# Shaping a nanobody against a DUF2703 protein

The target is a DUF2703 domain-containing protein from the Bacteroidota/Chlorobiota group; the sequence may cover only one domain. Its site consists mostly of loops, with a short stretch of helix.

Target sequence: MVRVEVQYFRGCPNSDEMIRQVKEAIKDLDGVEYNEVLIETEELARKYGFRGSPTLLINGKDFEGMPIPPLASLSCRVYIKGLPTIEQIREKISSILENK

Starting nanobody: EVQLVESGGGLVRAGGSLRLSCAASLRTSSSIIVAMGWFRQDPGKEREFVAAIGWSGGSTSYPDSVKGRFTISKDNARNAVYLQMNNLKPEDTAVYYCAVFVLRPGVILAHQYWGQGTQVTVSS

Folding the sequences together gives this model.
């Protein structure tokens, strides 16, 4: 079972797009547990170690390897090379599912 | 640094309208506005998201509690954002804070800054 989580704040750009891409990437995969976590307060941002909106976690690890920030806060995350693509997300999850 | 100047709050009867305005000033030209928006806060509670607009593309976002009643708009030339609040209800009573998410050079997280707030009171 691979845990896939999107942490997001509705006020930041790209949050809806990442959710859509993740859902498309996993729609035909078995063994995936999907969660969305809405982060709209500084208290929740601290609780989750928020890396800015949107953040994709797979088995608790950031898709791009970003560590938990020293002072988590409500923030928008900039993806310099663009959001992860559907194919990149699907390939990562499929690799985990096959690697026992 | 970031400075925010808010205006437009006040007292209004239920069903009425108010328009909030906010202008942001950035101290350095190398910092970039990513989004602007509005939060509100009742005493003793955390700030609640109300509306946001992406700065380059203009996409808007609202929670269900205000969708269809509130409209956010922007003026990029003035670094200003506006909140048109229609069909106001007593539960909309709060201090409304303008917020800006600013990206500084060399980082990938645009952190939020907000102003002093403006009181909106909706009487029944």
């Amino acid at each position: 079972m691979v845990r896939v989580e999107v942490q997001y704040f509705r006020g930041c750009p790209n949050s809806d797009e990442m959710i859509r891409q993740v859902k498309e990437a996993i729609k035909d995969l078995d063994g995936v547990e999907y969660n969305e976590v809405l982060i709209e307060t500084e208290e929740l941002a601290r609780k989750y170690g928020f890396r800015g909106s949107p953040t994709l976690l797979i088995n608790g690890k950031d898709f791009e390897g970003m560590p938990i920030p020293p002072l988590a806060s409500l923030s928008c995350r900039v993806y310099i090379k663009g959001l992860p693509t559907i194919e990149q997300i699907r390939e990562k999850i499929s690799s985990i599912l096959e690697n026992k | 640094e970031v400075q925010l100047v808010e205006s437009g709050g006040g007292l209004v009867r239920a069903g009425g309208s108010l328009r909030l305005s906010c202008a942001a000033s950035l101290r350095t030209s190398s910092s970039i506005i990513v989004a602007m928006g509005w939060f509100r806060q009742d005493p003793g509670k955390e700030r609640e998201f109300v509306a946001a607009i992406g700065w380059s593309g203009g996409s808007t976002s609202y929670p269900d509690s205000v969708k269809g009643r509130f409209t956010i708009s922007k003026d990029n030339a003035r670094n200003a954002v506006y909140l048109q609040m229609n069909n106001l209800k007593p539960e909309d009573t709060a201090v409304y804070y303008c917020a800006v998410f600013v990206l500084r050079p060399g980082v990938i997280l645009a952190h939020q800054y907000w102003g002093q707030g403006t009181q909106v009171t909706v009487s029944s």

The site includes the target loop from Phe9 to Pro13, the region around helical Glu42 and Glu43, and a loop running from Ser73 to Ile80. Numbering is sequential along each chain, so it differs from standard antibody schemes. All structures and binding effects here are model predictions, not experimental findings.

Every substitution is in the nanobody. Each mutant is built from, and compared with, the best design so far, called the working design.

## CDR3 and outlying CDR1

What does Leu109Phe do? This CDR3 leucine rests against target Arg51, Met66 and Arg77. The mutant is predicted to bind far worse and is dropped. It has no reliable pose, but a rigid ring may fit poorly among these long side chains.

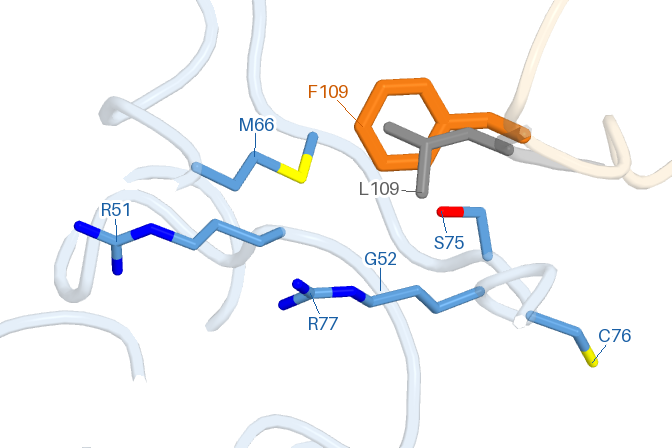
Leu109Phe near target Arg51, Met66 and Arg77, with the old side chain gray, the new one orange and target residues blue. The close-ups each come from a single predicted structure, whose polar contacts are dashed; the text counts only contacts that most of the models share.

How does Leu109Asn fare against the same three target residues? The calculation disfavors it, and leucine stays. The binding geometry is again uncertain; a short polar amide probably cannot replace leucine's nonpolar packing.

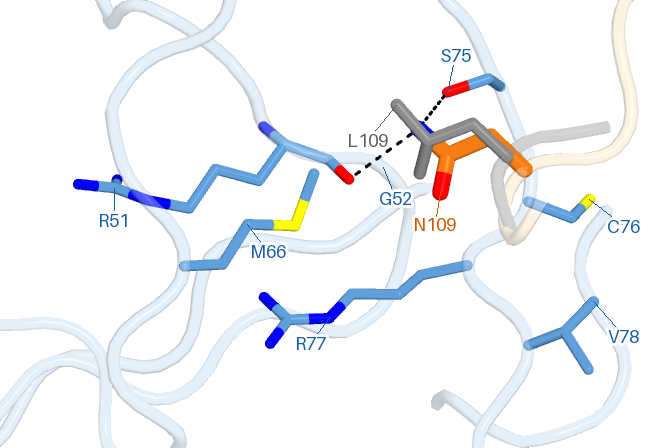
Leu109Asn near target Arg51, Met66 and Arg77.

What about Thr28Ser, at a CDR1 position with no steady target contact? The modelled interface improves, and this becomes the working design. Ser28 also stays clear of the target, while nanobody Phe101 gains contact with target Leu74. Any effect is presumably indirect.

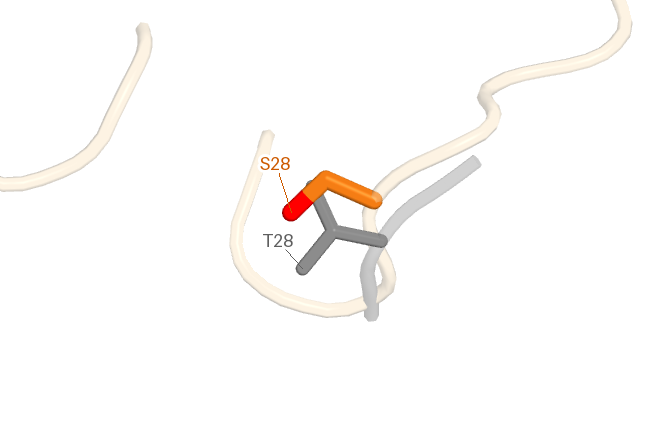
Thr28Ser, with no target residue close enough to draw.

What follows from Ala110Gly in CDR3? The alanine forms a backbone-to-backbone hydrogen bond with target Cys76. The change is computed to be strongly unfavorable, so alanine remains. No dependable pose emerges. Glycine has the same bonding groups, but its flexibility may loosen the segment that presents them.

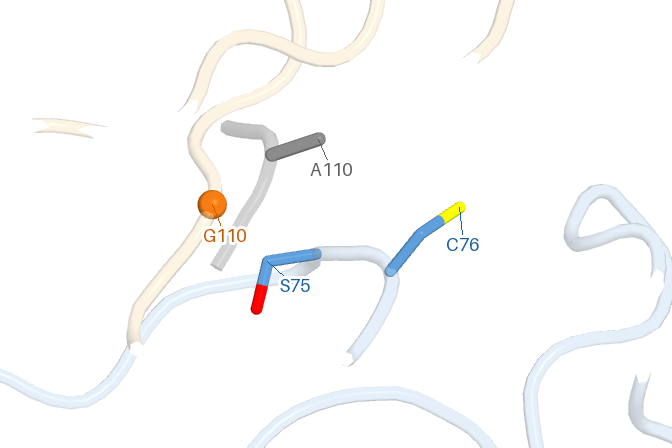
Ala110Gly beside target Ser75 and Cys76.

What happens when Ser61Arg, Phe101Leu, Ile108Arg and Leu109Tyr are combined? Ser61 in CDR2 hydrogen-bonds to the backbone of target Arg10. In CDR3, Phe101 covers target Phe9 and Leu74 through Cys76, Ile108 touches target Met66 and Ile80 while pairing with Val78's backbone, and Leu109 sits as before.

The set is predicted to destabilize the complex severely and is discarded. The model cannot place it confidently. Arginines near target arginines and altered nonpolar packing could both contribute, but no single substitution can be blamed.

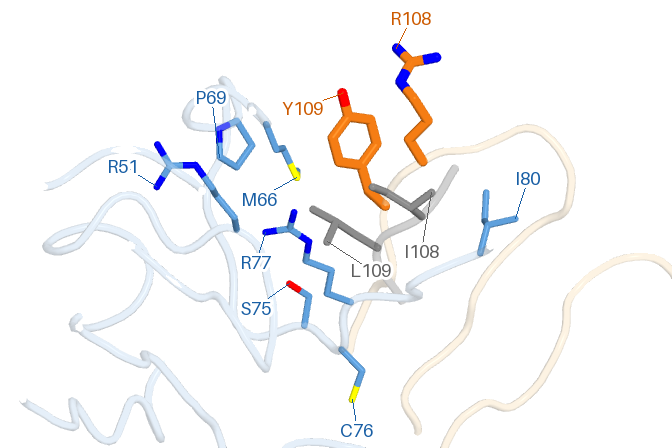
Leu109Tyr and Ile108Arg, laid onto the earlier design's pose, near target Arg51, Met66, Arg77 and Ile80.

How does Leu109Asn behave now that Ser28 is present? Leucine still meets target Arg51, Met66 and Arg77. This time the mutant is predicted to bind much worse, and it is set aside. Again it lacks a reliable pose. With the phenylalanine result, this suggests that both shape and nonpolar character matter here.

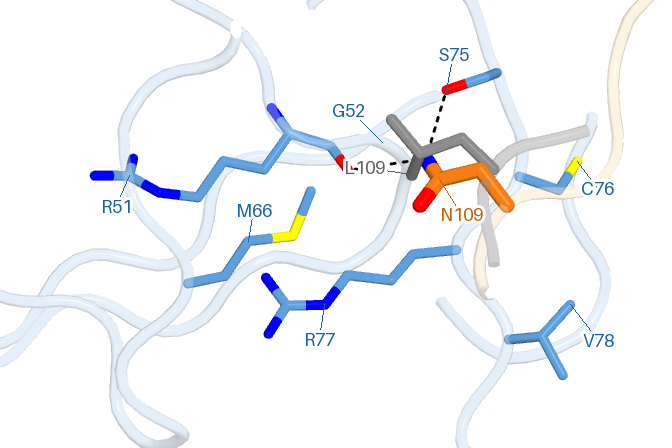
Leu109Asn in the Ser28 design, near target Arg51, Met66 and Arg77.

## Around target Leu74 and Gly11

What is the effect of Gln112Leu? This CDR3 glutamine hydrogen-bonds to target Glu42 and leans on target Leu74. The calculation favors the mutant, which becomes the working design. Leu112 gives up the hydrogen bond but keeps the Leu74 contact. A nonpolar partner for that leucine may be worth more than a bond that competes with water.

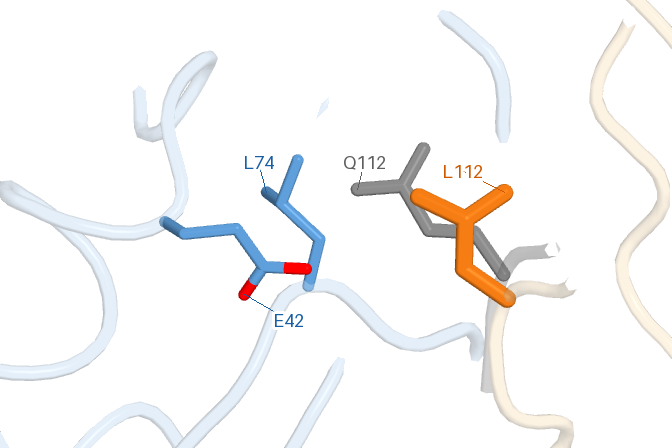
Gln112Leu beside target Glu42 and Leu74.

How do Ala35Ser, Gly57Ser, Val107Glu and Ile108Val act together? Ala35 in CDR1 grazes target Gly11, while Gly57 in CDR2 and Val107 in CDR3 have no lasting contacts. Ile108 pairs with the backbone of target Val78 and touches Ile80.

The mutant is predicted to bind better, and all four are carried forward. Ser35 hydrogen-bonds to the backbone of target Gly11, Ser57 and Glu107 remain out of contact, and Val108 keeps only the backbone pairing. Nanobody Phe101 gains target Gly11 and Cys12, though some contacts lapse, including Ser61's bond to target Arg10. The new serine bond may help, but its share cannot be separated out.

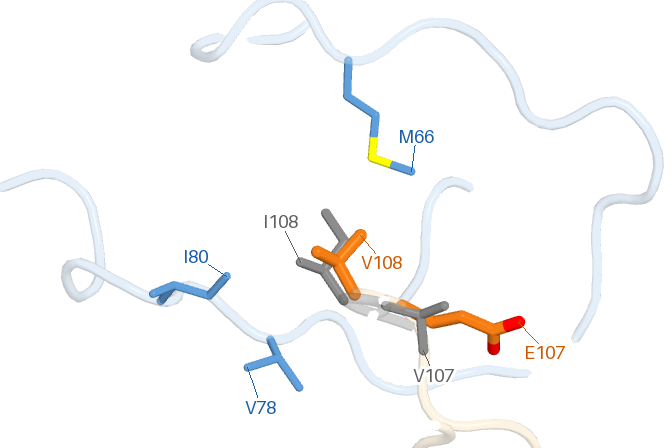
Ile108Val and Val107Glu, with target Met66, Val78 and Ile80.

What does Leu112Trp bring, where leucine now touches target Phe9 and Leu74? The modelled interface deteriorates sharply, so leucine is retained. Tryptophan reaches the same partners, while nanobody Phe101 loses target Gly11. The bulky ring may disturb neighboring packing without finding new surface.

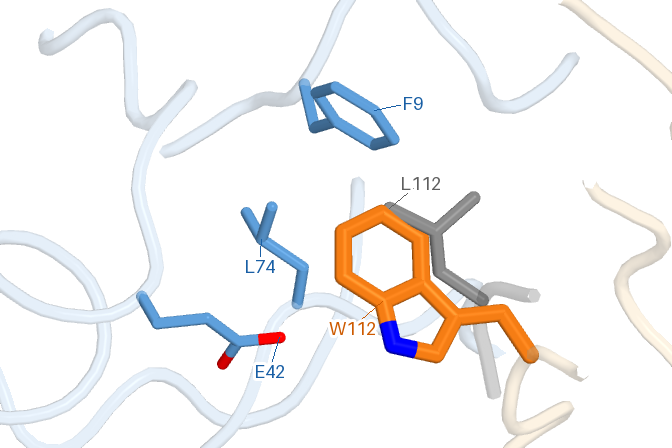
Leu112Trp near target Phe9, Glu42 and Leu74.

And Gly54Phe, where the CDR2 glycine only brushes target Pro13? It is predicted to stabilize the complex and joins the working design. The ring lies across target Gly11, Cys12 and Pro13, probably covering surface that glycine leaves open. Nanobody Phe101 relinquishes target Gly11 and Cys12, and His111 loses its bond to target Ser73. Meanwhile, nanobody Val34 and Phe39 pick up target Cys76 and Leu74, respectively, and Glu46 bonds to target Glu43's backbone.

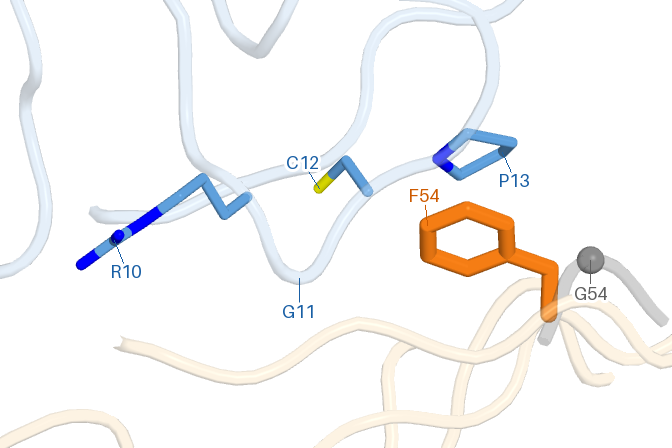
Gly54Phe beside target Gly11, Cys12 and Pro13.

## Across the two target loops

What comes of combining Val34Asn, Phe101Asn, Leu103Met and Val108Phe? Val34 in CDR1 touches target Pro13 and Cys76, and Phe101 spans target Phe9 and Leu74 through Cys76. Leu103 rests on target Val78, whose backbone pairs with Val108.

The combination is computed to be highly unfavorable and is not kept. Asn34 hardly reaches its partners, and Asn101 holds only target Cys76. Met103 and Phe108 preserve the old contacts, with Phe108 adding target Ile80. Lost nonpolar packing between the loops is a plausible cause, though the substitutions are not tested separately.

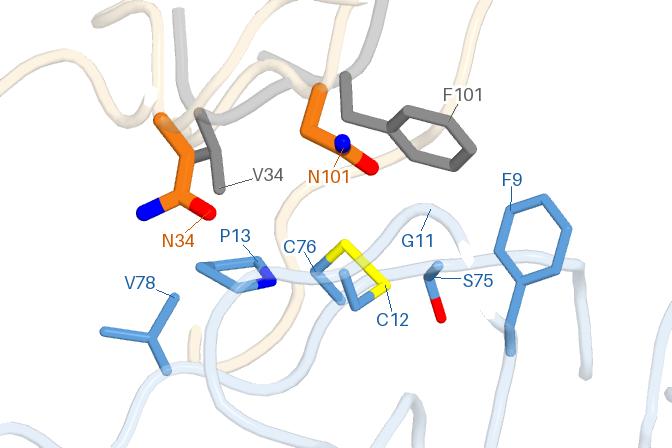
Phe101Asn and Val34Asn near target Phe9, Pro13 and Cys76.

How does Phe54Leu compare, given that the ring covers target Gly11 through Pro13? Predicted binding is about the same, and phenylalanine stays. Leucine touches only target Pro13 as neighboring contacts reshuffle. Nonpolar cover for the proline may matter more than aromaticity.

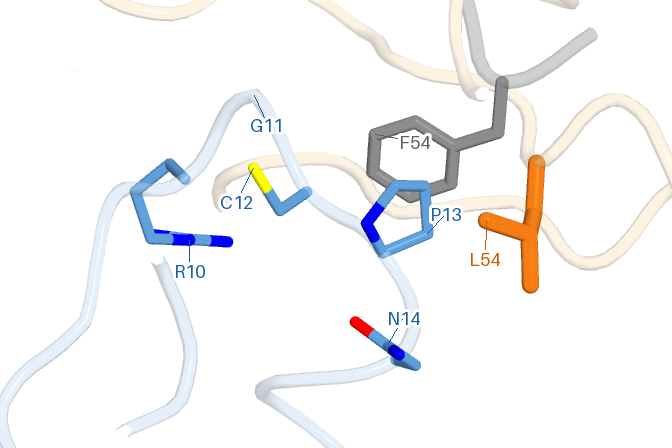
Phe54Leu beside target Gly11, Cys12 and Pro13.

What changes with Ser61Met? The serine is once more hydrogen-bonded to target Arg10's backbone. The calculation shows no clear preference, so serine remains. Methionine packs against Arg10 instead, perhaps offsetting the lost bond.

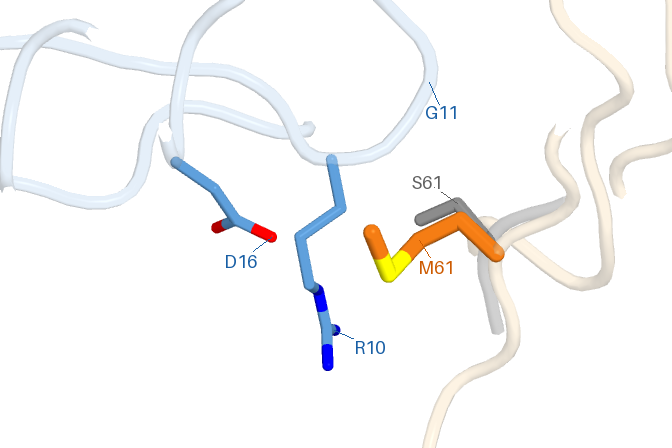
Ser61Met near target Arg10, Gly11 and Asp16.

## CDR3 and the Ser73 to Ile80 loop

What does the reversion Val108Ile do, where valine pairs with target Val78's backbone? The modelled interface is essentially as good as before, and valine stays. Isoleucine keeps the pairing and regains target Ile80, so that contact seems to add little. This reversal also suggests that Ile108Val did not drive the earlier four-substitution gain.

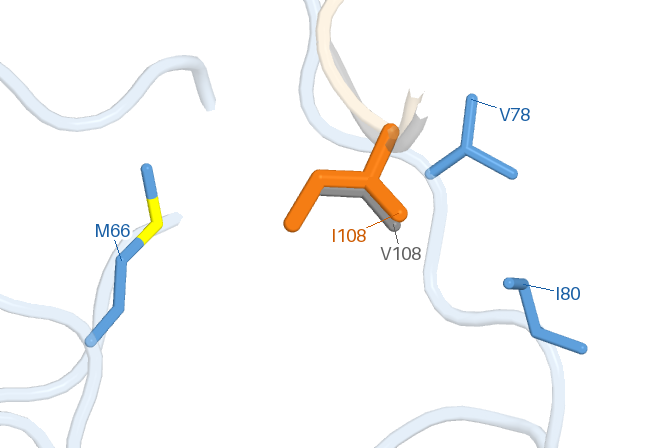
Val108Ile near target Met66, Val78 and Ile80.

What about Ala110His, at the residue bonded to target Cys76's backbone? The calculation strongly disfavors it, and it is dropped. Histidine preserves the bond and presses on target Cys76 and Val78, while nanobody Val34 loses Cys76. The added contacts may reflect crowding.

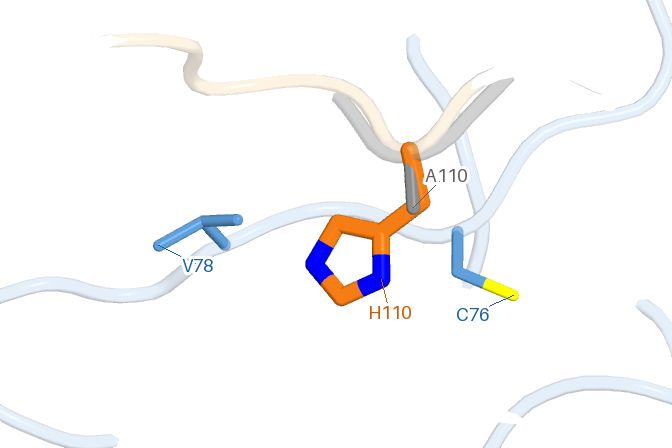
Ala110His beside target Cys76 and Val78.

How does His111Gln fare, when the histidine merely skims target Ser73 and Ser75? It is computed to be roughly neutral, leaving the working design unchanged. Glutamine hydrogen-bonds to target Ser73, but nanobody Glu46 loses its bond and packing with target Glu43. These changes may cancel, or each may count for little.

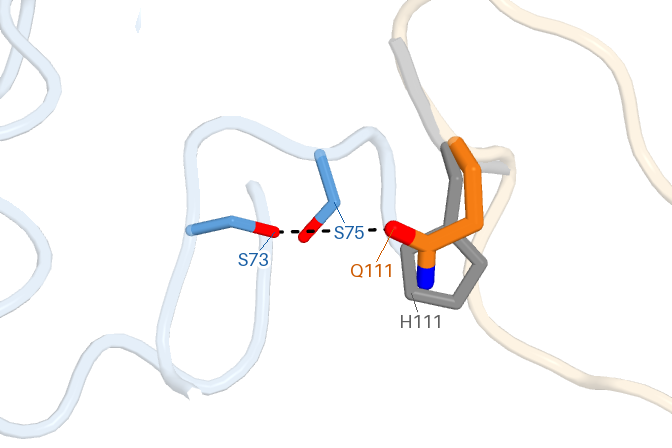
His111Gln beside target Ser73 and Ser75.

## Both loops and their flanks

What is the joint effect of Val34Met, Phe54Asp, Phe101Tyr and Leu103Ile? Val34 touches target Pro13 and Cys76, Phe54 covers target Gly11 through Pro13, Phe101 bridges target Phe9 and Leu74 through Cys76, and Leu103 meets target Val78.

The mutant is predicted to bind far worse and is discarded. Met34 shifts to target Val78, which Ile103 also touches, and Asp54 retains only Pro13. Tyr101 trades target Leu74 and Ser75 for Gly11 and Cys12. Charge against the proline and rearranged central packing are possible causes that this mutant cannot distinguish.

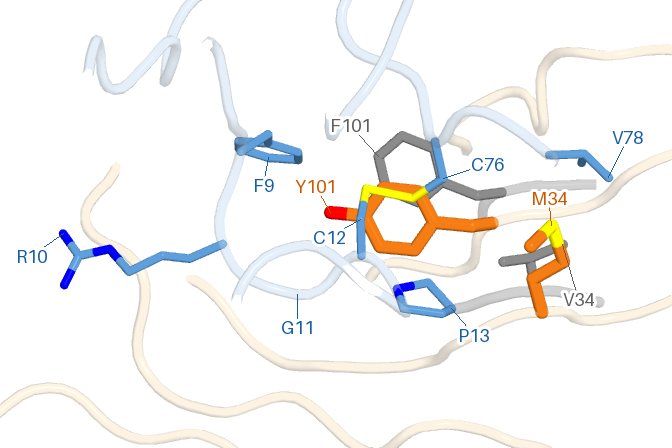
Phe101Tyr and Val34Met near target Phe9, Gly11, Cys12, Cys76 and Val78.

What does Ala110Val do at the backbone pairing with target Cys76? It is predicted to destabilize the complex greatly, so alanine stays. Valine keeps the pairing, adds a backbone hydrogen bond to target Ser75 and packs against both residues. The contacts alone do not explain the loss. Together with glycine and histidine, it suggests a position that needs some rigidity but little bulk.

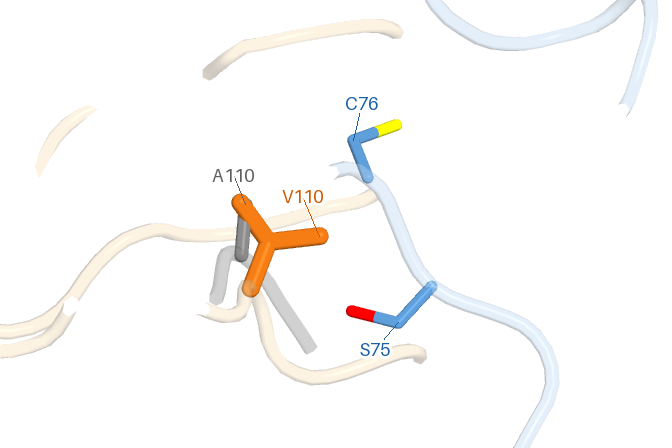
Ala110Val beside target Ser75 and Cys76.

How do Ala52Tyr, Val108Ile, His111Phe and Leu112Ile perform together? Ala52 in CDR2 touches target Gly11, Val108 pairs with target Val78, His111 skims target Ser73 and Ser75, and Leu112 meets target Leu74.

The modelled interface deteriorates, and the set is not adopted. Tyr52 adds target Phe9, Ile108 adds target Met66 and Ile80, Phe111 lies against both serines, and Ile112 keeps target Leu74. Framework Phe49 loses target Gly11, and Glu46 its bond and packing with target Glu43. Since Val108Ile alone is neutral, the cause probably involves the others, perhaps crowding by Tyr52.

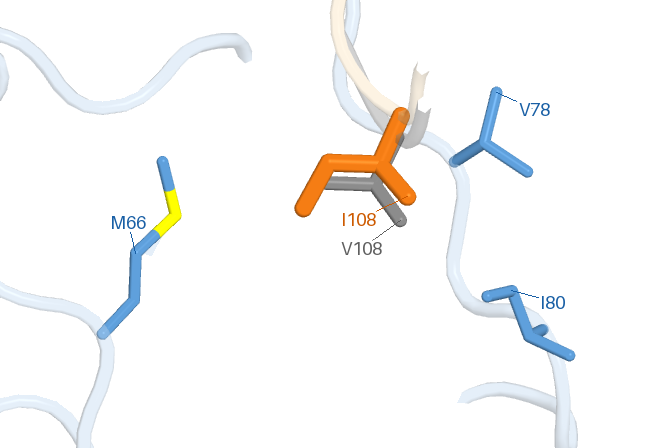
Val108Ile within the combined mutant, near target Met66, Val78 and Ile80.

## What this target wants

The best design carries Thr28Ser, Ala35Ser, Gly54Phe, Gly57Ser, Val107Glu, Ile108Val and Gln112Leu. It is predicted to bind far better than the starting nanobody, with a confidently modelled interface.

Its sequence: EVQLVESGGGLVRAGGSLRLSCAASLRSSSSIIVSMGWFRQDPGKEREFVAAIFWSSGSTSYPDSVKGRFTISKDNARNAVYLQMNNLKPEDTAVYYCAVFVLRPGEVLAHLYWGQGTQVTVSS

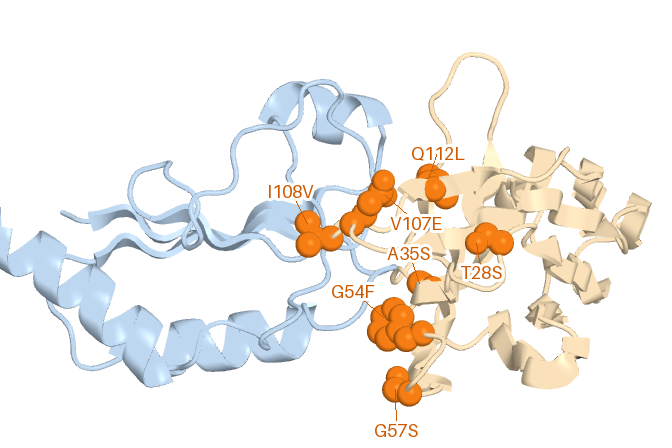
The final complex, with the target pale blue, the nanobody pale orange and side chains that differ from the start as orange spheres.

The predictions favor a CDR3 whose residues 108 and 110 pair with the backbone of target Val78 and Cys76. Position 108 accepts valine or isoleucine, whereas alanine at 110 beats every alternative tried. Leucine is preferred at 109, against target Arg51, Met66 and Arg77, and at 112, against target Leu74.

On the other target loop, the calculations favor phenylalanine or leucine at nanobody position 54, over Pro13. Nanobody Ser35 bonds to target Gly11's backbone, while Val34, Ala52, Phe101 and Leu103 supply nonpolar packing, though these are changed only in groups. Framework Phe39 and Phe49 lie against target Phe9 and are never varied. Positions 61 and 111 tolerate methionine and glutamine, respectively.

The predictions argue against glycine or added bulk at 110, phenylalanine or asparagine at 109, tryptophan at 112 and, more tentatively, polar replacements in the central nonpolar patch. Side chains that fit the available space appear to matter more than extra contacts.